# Reshaping a minibinder against a Bacteroidota glycosyltransferase

The target, a glycosyltransferase or possibly one domain of it: MQHISDNIQFSVLMPVYNQASFIRRAIASLMMQTYPCFELIIINDGSTDCTEQFITDYLEDKRVAYIKNETNQGLGQALNRGIDAAKYPYIAYLPCV

The starting 63-residue minibinder: RRIYFVALDRENKTAEVFYLDEGGVRYIERFSVDDDDIEELLELLFEAESAEEAERRVNERFR

Here is the predicted structure of the unmutated complex.
Amino acid sequence: MQHISDNIQFSVLMPVYNQASFIRRAIASLMMQTYPCFELIIINDGSTDCTEQFITDYLEDKRVAYIKNETNQGLGQALNRGIDAAKYPYIAYLPCV
Amino acid sequence: RRIYFVALDRENKTAEVFYLDEGGVRYIERFSVDDDDIEELLELLFEAESAEEAERRVNERFR
Repeated sequence: MQHISDNIQFSVLMPVYNQASFIRRAIASLMMQTYPCFELIIINDGSTDCTEQFITDYLEDKRVAYIKNETNQGLGQALNRGIDAAKYPYIAYLPCV
Repeated sequence: RRIYFVALDRENKTAEVFYLDEGGVRYIERFSVDDDDIEELLELLFEAESAEEAERRVNERFR
């Protein structure tokens, strides 16, 4: 018997492309959640604005993983890269919007 | 805010959809998905405003 419990661990996917204006707010909203059992996988899909610079501020948090496409490959490819990197079986999606 | 999430079994190409709210984790549905369908699944779930809407959208698209 498996209780659905507070220890479920999520891999949260955040694909981003040219979202410098929103990326810090999006990351902050997750980091303020009271549920502690997650990793955040940020997939920078070839941004050309300052998005990467803002992501860098969060990489010291060990819950944060970073994947960078050199050029924009599209949302589906970015999500699949995040899924391939996920270390937990439960996938949540948090777009940067 | 209600958090919708999925458990993916990529070997068997299936997904189970859940949500988390104040009452705990709730199960919605299990269905088949290809890698190509995952983007649409996640977008449908992100935009749903209720569990009933999430279930309806998934069943309409992936039933």

The site is largely hydrophobic. The binder's first strand pairs with the target strand around I91, while its helix rests against target L75, L79, I83, Y93 and P95. All structures and outcomes here come from a structural model, so they are plausible predictions that no experiment has checked. Each mutant is built on, and compared with, the incumbent, the best design so far.

## The first strand and flanking hydrophobic patches

What does Y4R+V6G do, given that Y4 grazes target A92 and V6 lies against target I91, hydrogen-bonding backbone to backbone? Computed binding goes down sharply, and the mutant cannot be placed reliably. Glycine may loosen the paired strand, though the arginine could also be responsible.

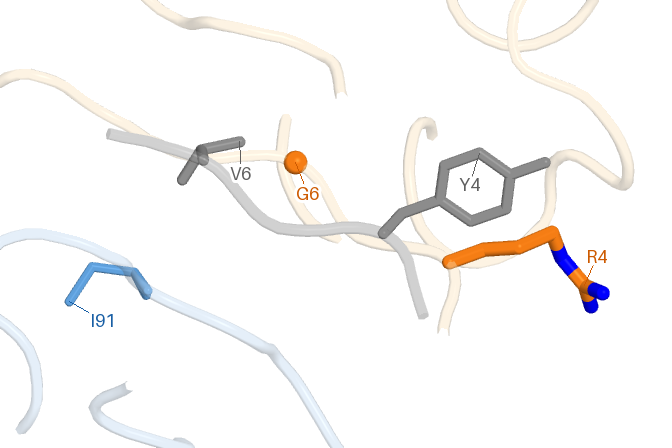
Y4R+V6G near target I91, overlaid on the earlier pose, with old side chains gray, new ones orange and target residues blue. In every panel, a dashed line is a polar contact in that particular model; the text goes by what most predictions agree on, which may be fewer bonds.

Can F46R stand in for the ring that rests on target Y93 and P95? It is predicted to be strongly deleterious, leaving no dependable binding mode. A charged group probably suits this nonpolar patch poorly.

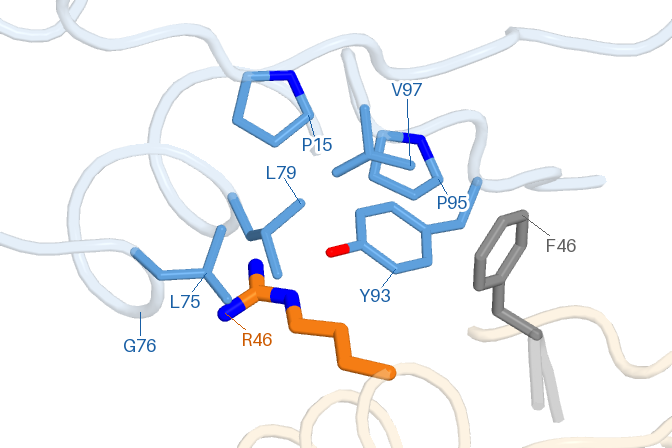
F46R overlaid on the earlier pose, near target Y93 and P95.

How about V25T, where valine meets target I4 and I8? Computed binding falls steeply and the pose becomes uncertain. Threonine keeps valine's shape, so its hydroxyl is the likely liability.

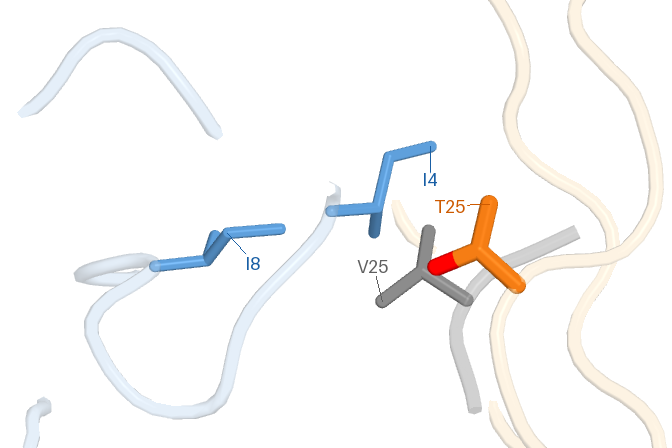
V25T overlaid on the earlier pose, beside target I4 and I8.

What follows from Y4H+L8Y, with Y4 brushing target A92 and L8 against target I83 and I91? The pair is predicted to be highly deleterious, with no credible placement. Tyrosine may crowd the isoleucines, but its effect is not isolated.

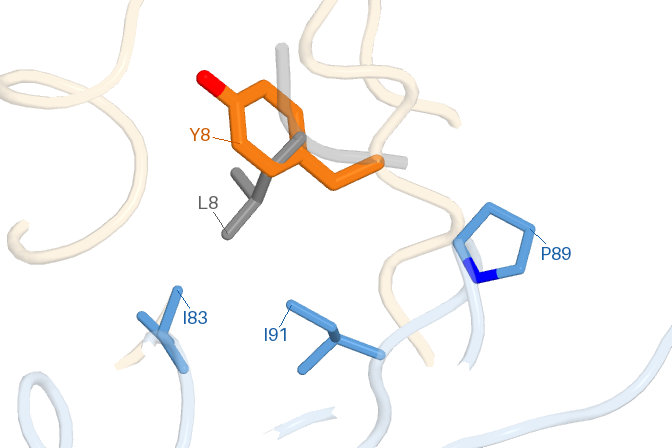
L8Y with target I83, P89 and I91.

What happens with A7R, where alanine touches target Y90? Computed binding goes up, and this mutant becomes the incumbent. R7 still meets Y90, while binder L20 loses target F10. The long, flexible side chain may cover the aromatic ring better.

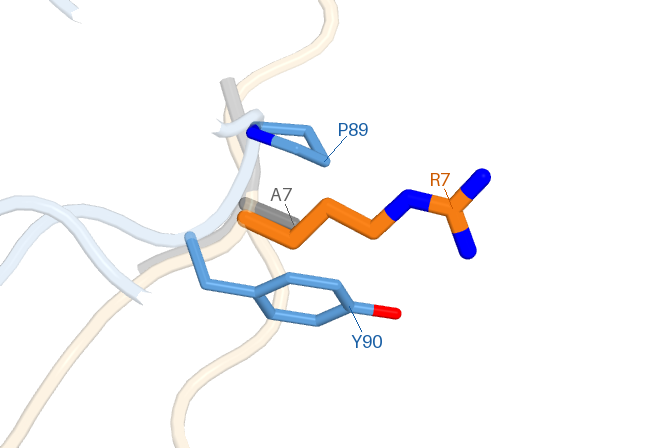
A7R beside target P89 and Y90.

## The helix face, the sheet and the adjoining loop

How does L42I+E43D fare, when L42 contacts target L79 and Y93, and E43 contacts target L75 and Y93? It is predicted to be severely deleterious, and no trustworthy pose emerges. Both new residues have less reach and favor helices less, so either could be the cause.

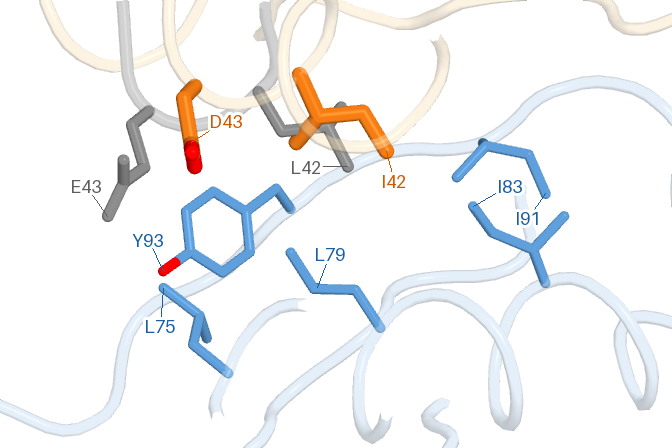
L42I+E43D facing target L75, L79 and Y93.

And F5Y+V25A+E43A, which alters contacts with target Y90 and A92, I4 and I8, and L75 and Y93, respectively? Computed binding goes far down, with the placement unresolved. The alanines remove packing surface and the tyrosine adds polarity, perhaps compounding one another.

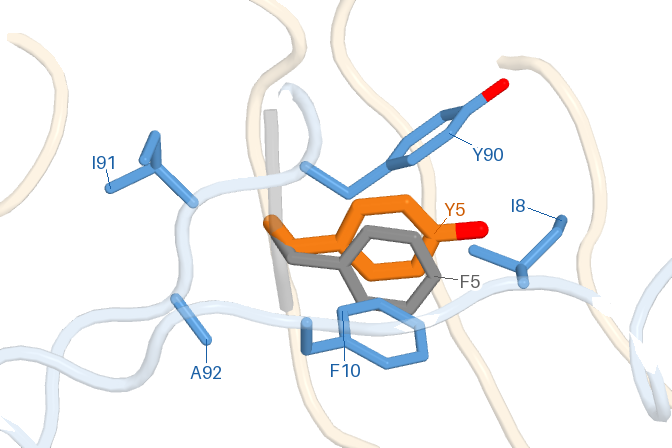
F5Y among target F10, Y90 and A92.

What of R7V, at the arginine lying on target Y90? The replacement is predicted to be very deleterious, and the model cannot settle on a complex. Valine suits strands, but its short, branched shape may fit Y90 poorly.

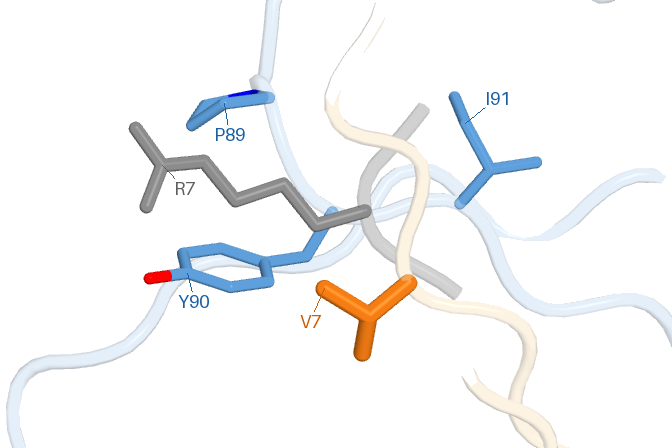
R7V near target P89, Y90 and I91.

What comes of R10F+L42V, where R10 touches target I83 and forms a salt bridge with target D84, and L42 meets target L79 and Y93? Computed binding drops heavily, without a reliable pose. Phenylalanine cannot pair with D84 and valine shortens the helix's reach; both may matter.

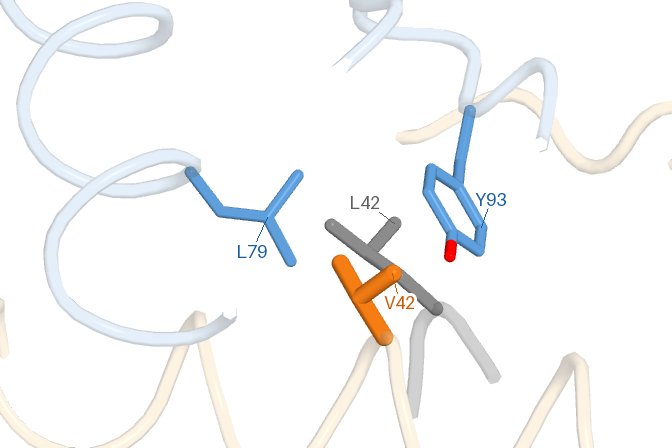
L42V opposite target L79 and Y93.

Does R10N, alone, behave differently at those I83 and D84 contacts? It too is predicted to be strongly deleterious, with no well-defined placement. Asparagine is polar but short and uncharged, suggesting that this position needs arginine's reach, charge or both.

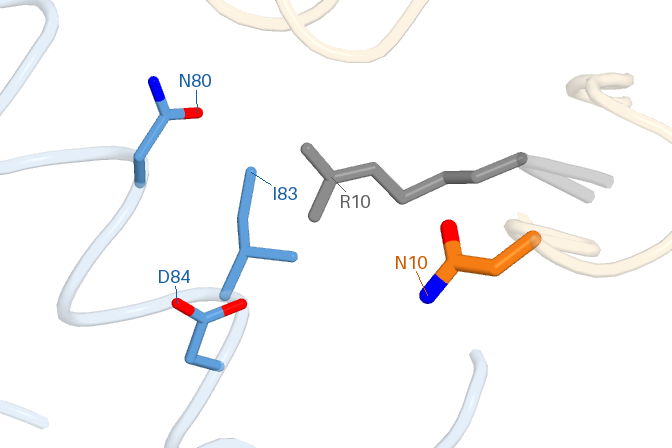
R10N near target N80, I83 and D84.

## Across the sheet and the start of the helix

What does Y4P+F5L+R7F bring, given that Y4 skims target I91 through Y93, F5 meets target Y90 and A92, and R7 meets Y90? Computed binding goes down a long way. P4 skims I91 and A92, L5 trades Y90 for target F10, and F7 adds target P89. Binder L8 gains a backbone hydrogen bond to P89, while binder F46 loses target V97. The gains may not offset losing the ring at position 5 or the arginine.

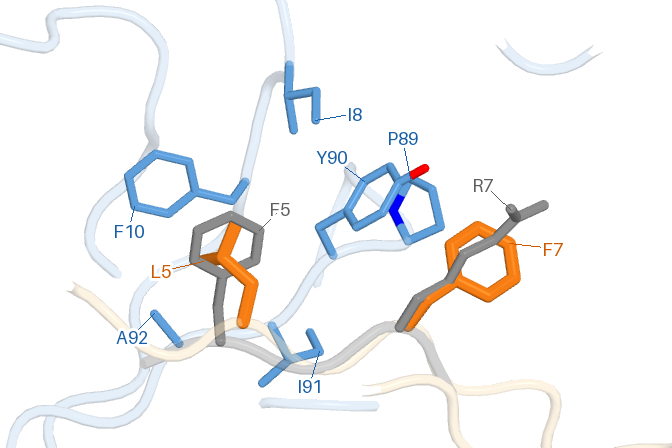
F5L+R7F with target F10, P89, Y90 and A92.

How does Y4I+F18Y+Y27Q compare, with Y4 skimming that same strand, F18 on target I4 and Y90, and Y27 lacking a lasting contact? It is predicted to be deleterious. Binder I4 and Q27 hold no contact, and Y18 keeps only target I4. Binder V25 and F46 lose target I8 and V97, respectively. Thinner packing may explain the decline.

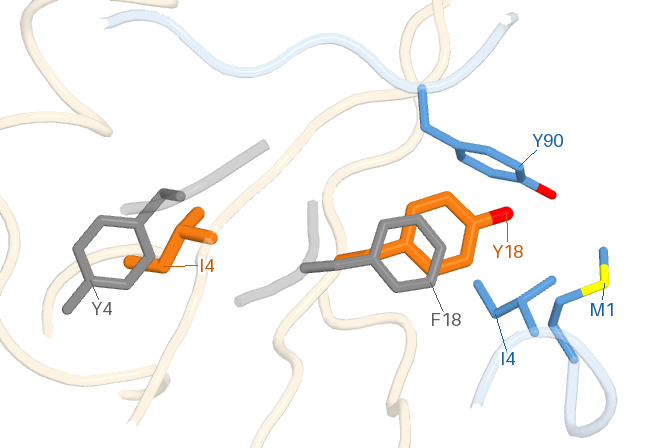
F18Y+Y4I near target M1, I4 and Y90.

What does F5Y do by itself, where the ring lies on target Y90 and A92? Computed binding goes down, though less than in the triple mutant containing it. Y5 meets target F10, I91 and A92 but leaves Y90, and binder F46 loses target V97. The hydroxyl may shift the ring unfavorably.

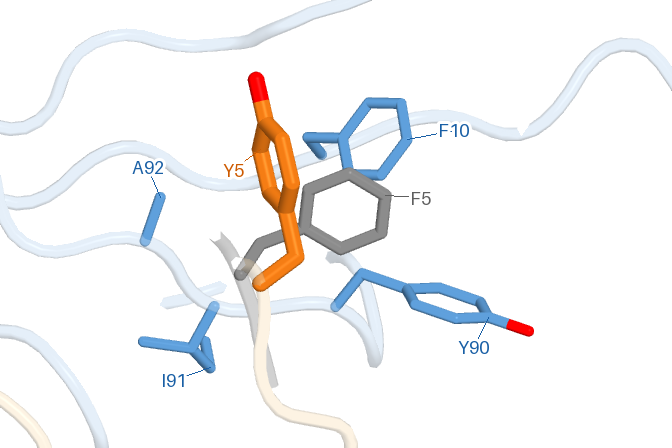
F5Y with target F10, Y90, I91 and A92.

What about V6A+Y27F+E39P, when V6 bonds to the backbone of target I91, Y27 has no regular partner, and E39 touches target L75, G76 and L79? The combination is predicted to be beneficial and becomes the incumbent. A6 keeps the backbone bond, F27 stays clear of the target, and P39 meets G76, L79 and target N80. Binder F5 gains target F10, and binder L8 gains I91 and a backbone bond to target P89, while binder L42 and F46 lose L79 and V97. The strand may seat more closely, though no single replacement can be credited.

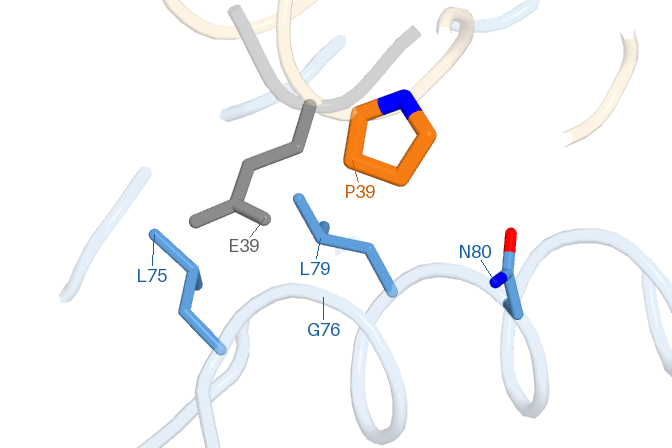
E39P against target L75, G76, L79 and N80.

Where does K13G+L20F lead, with K13 making no persistent contact and L20 now touching target F10 and Y35? Computed binding goes up, so both replacements are carried forward. G13 has no partner and F20 keeps only F10, while binder V25 and E43 lose target I8 and Y93, respectively. Ring-to-ring packing could help, as could glycine's effect on the fold.

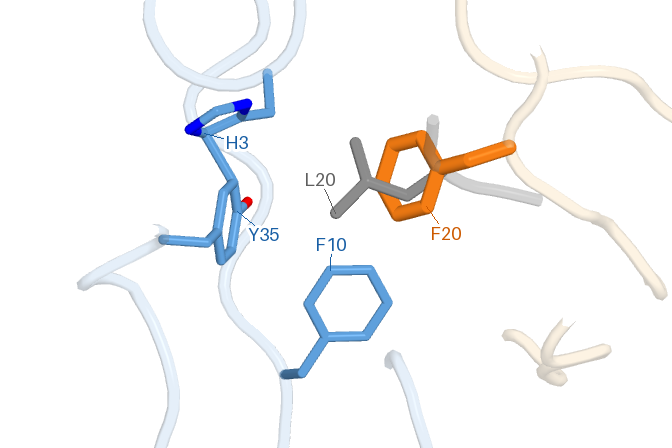
L20F near target H3, F10 and Y35.

## The paired strand and outlying positions

What results from F5V+A6L+P39K, where F5 touches target F10, Y90 and A92, A6 pairs with target I91, and P39 meets target G76, L79 and N80? It is predicted to be highly deleterious, and the docking becomes unreliable. Removing the ring, enlarging position 6 or adding charge near L79 could each contribute.

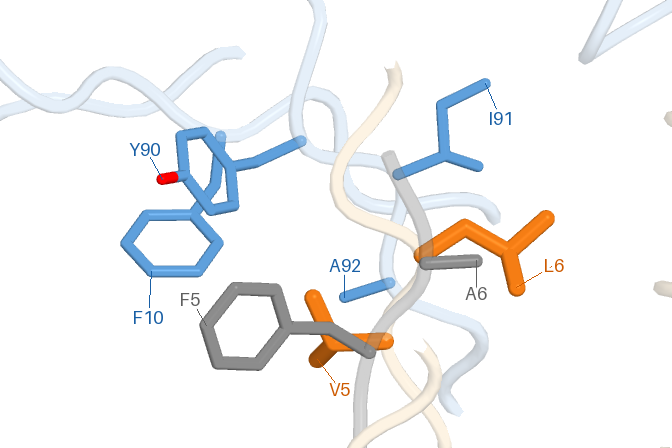
F5V+A6L beside target F10, Y90, I91 and A92.

And I3F+E47R, with I3 on target L94 and E47 lacking a stable contact? Computed binding goes down. F3 leaves L94 for target F10 and A92, while R47 finds no partner. Losing L94 may be the cost, although the charge reversal could also count.

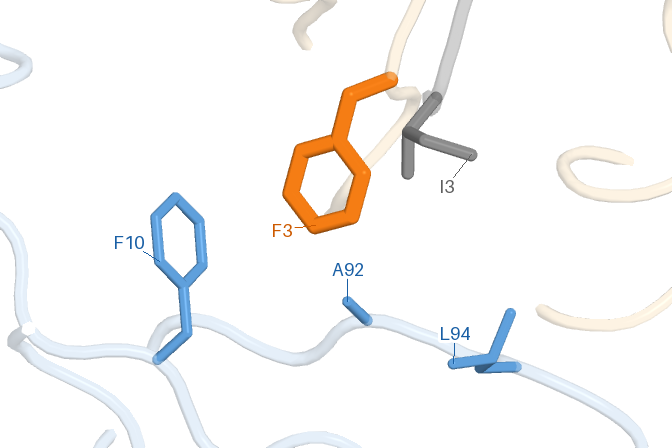
I3F among target F10, A92 and L94.

Does S32P matter, at a third-strand serine with no sustained target contact? It is predicted to be strongly deleterious. P32 also stays clear, while binder F18 and V25 regain target Y90 and I8. Those contacts do not explain the result; proline may distort the binder's sheet.

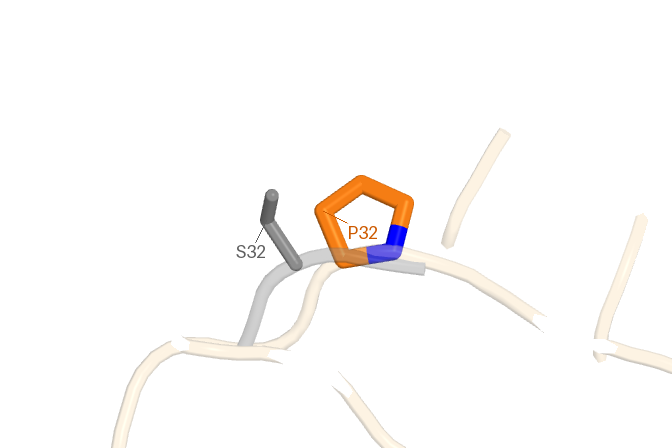
S32P, with no target residue close enough to draw.

What does R30T+D34K do, when neither original residue holds a target contact? Computed binding goes down greatly. Neither new residue engages the target, but binder R7 gains a hydrogen bond to target Y90 and binder L42 loses target I83. These shifts hardly explain so large a drop, which may reflect the binder's own fold or charge.

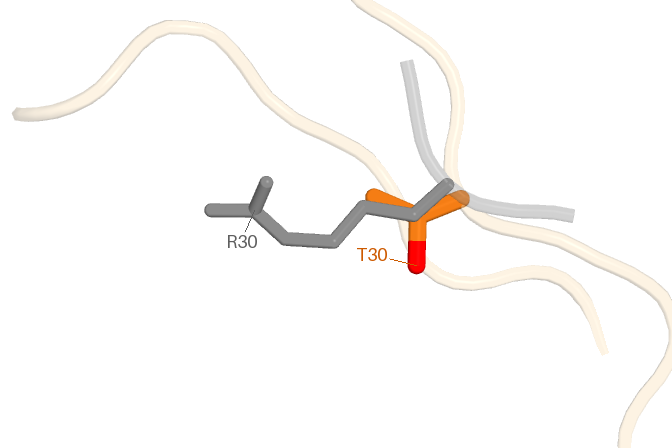
R30T, with no target residue within drawing range.

## The whole interface

The best design carries V6A+A7R+K13G+L20F+Y27F+E39P: RRIYFARLDRENGTAEVFYFDEGGVRFIERFSVDDDDIPELLELLFEAESAEEAERRVNERFR

Its modelled interface is confident, and its predicted binding is far better than that of the start.

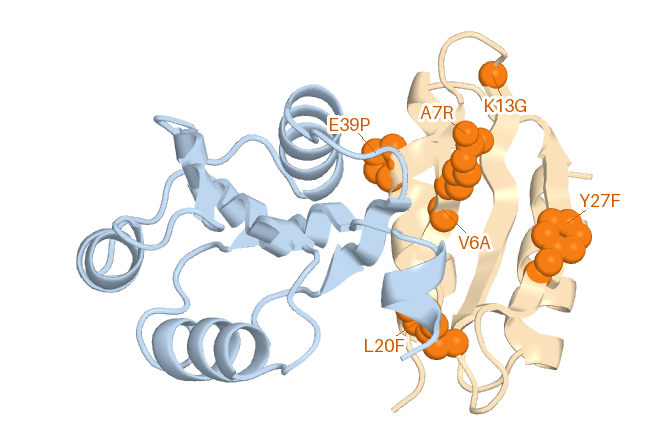
The final complex, with the target pale blue, the binder pale orange and the changed side chains as orange spheres.

The predictions favor a binder strand whose backbone pairs with target I91 and P89 through positions 6 and 8. Along it, they prefer phenylalanine at 5 against target F10, Y90 and A92, arginine at 7 over Y90, and arginine at 10 reaching target D84. On the helix, F46 covers target Y93 and P95, supported by the nonpolar I38 and L42 around target I83.

Binder A6, F20 and P39 suit this surface in the model, and I3, L8, L42 and E43 appear worth keeping, but all were tested only in combinations. The predictions argue against polar groups at binder positions 5, 25 and 46, short side chains at 7 and 10, and proline at 32, even though that position lies away from the target.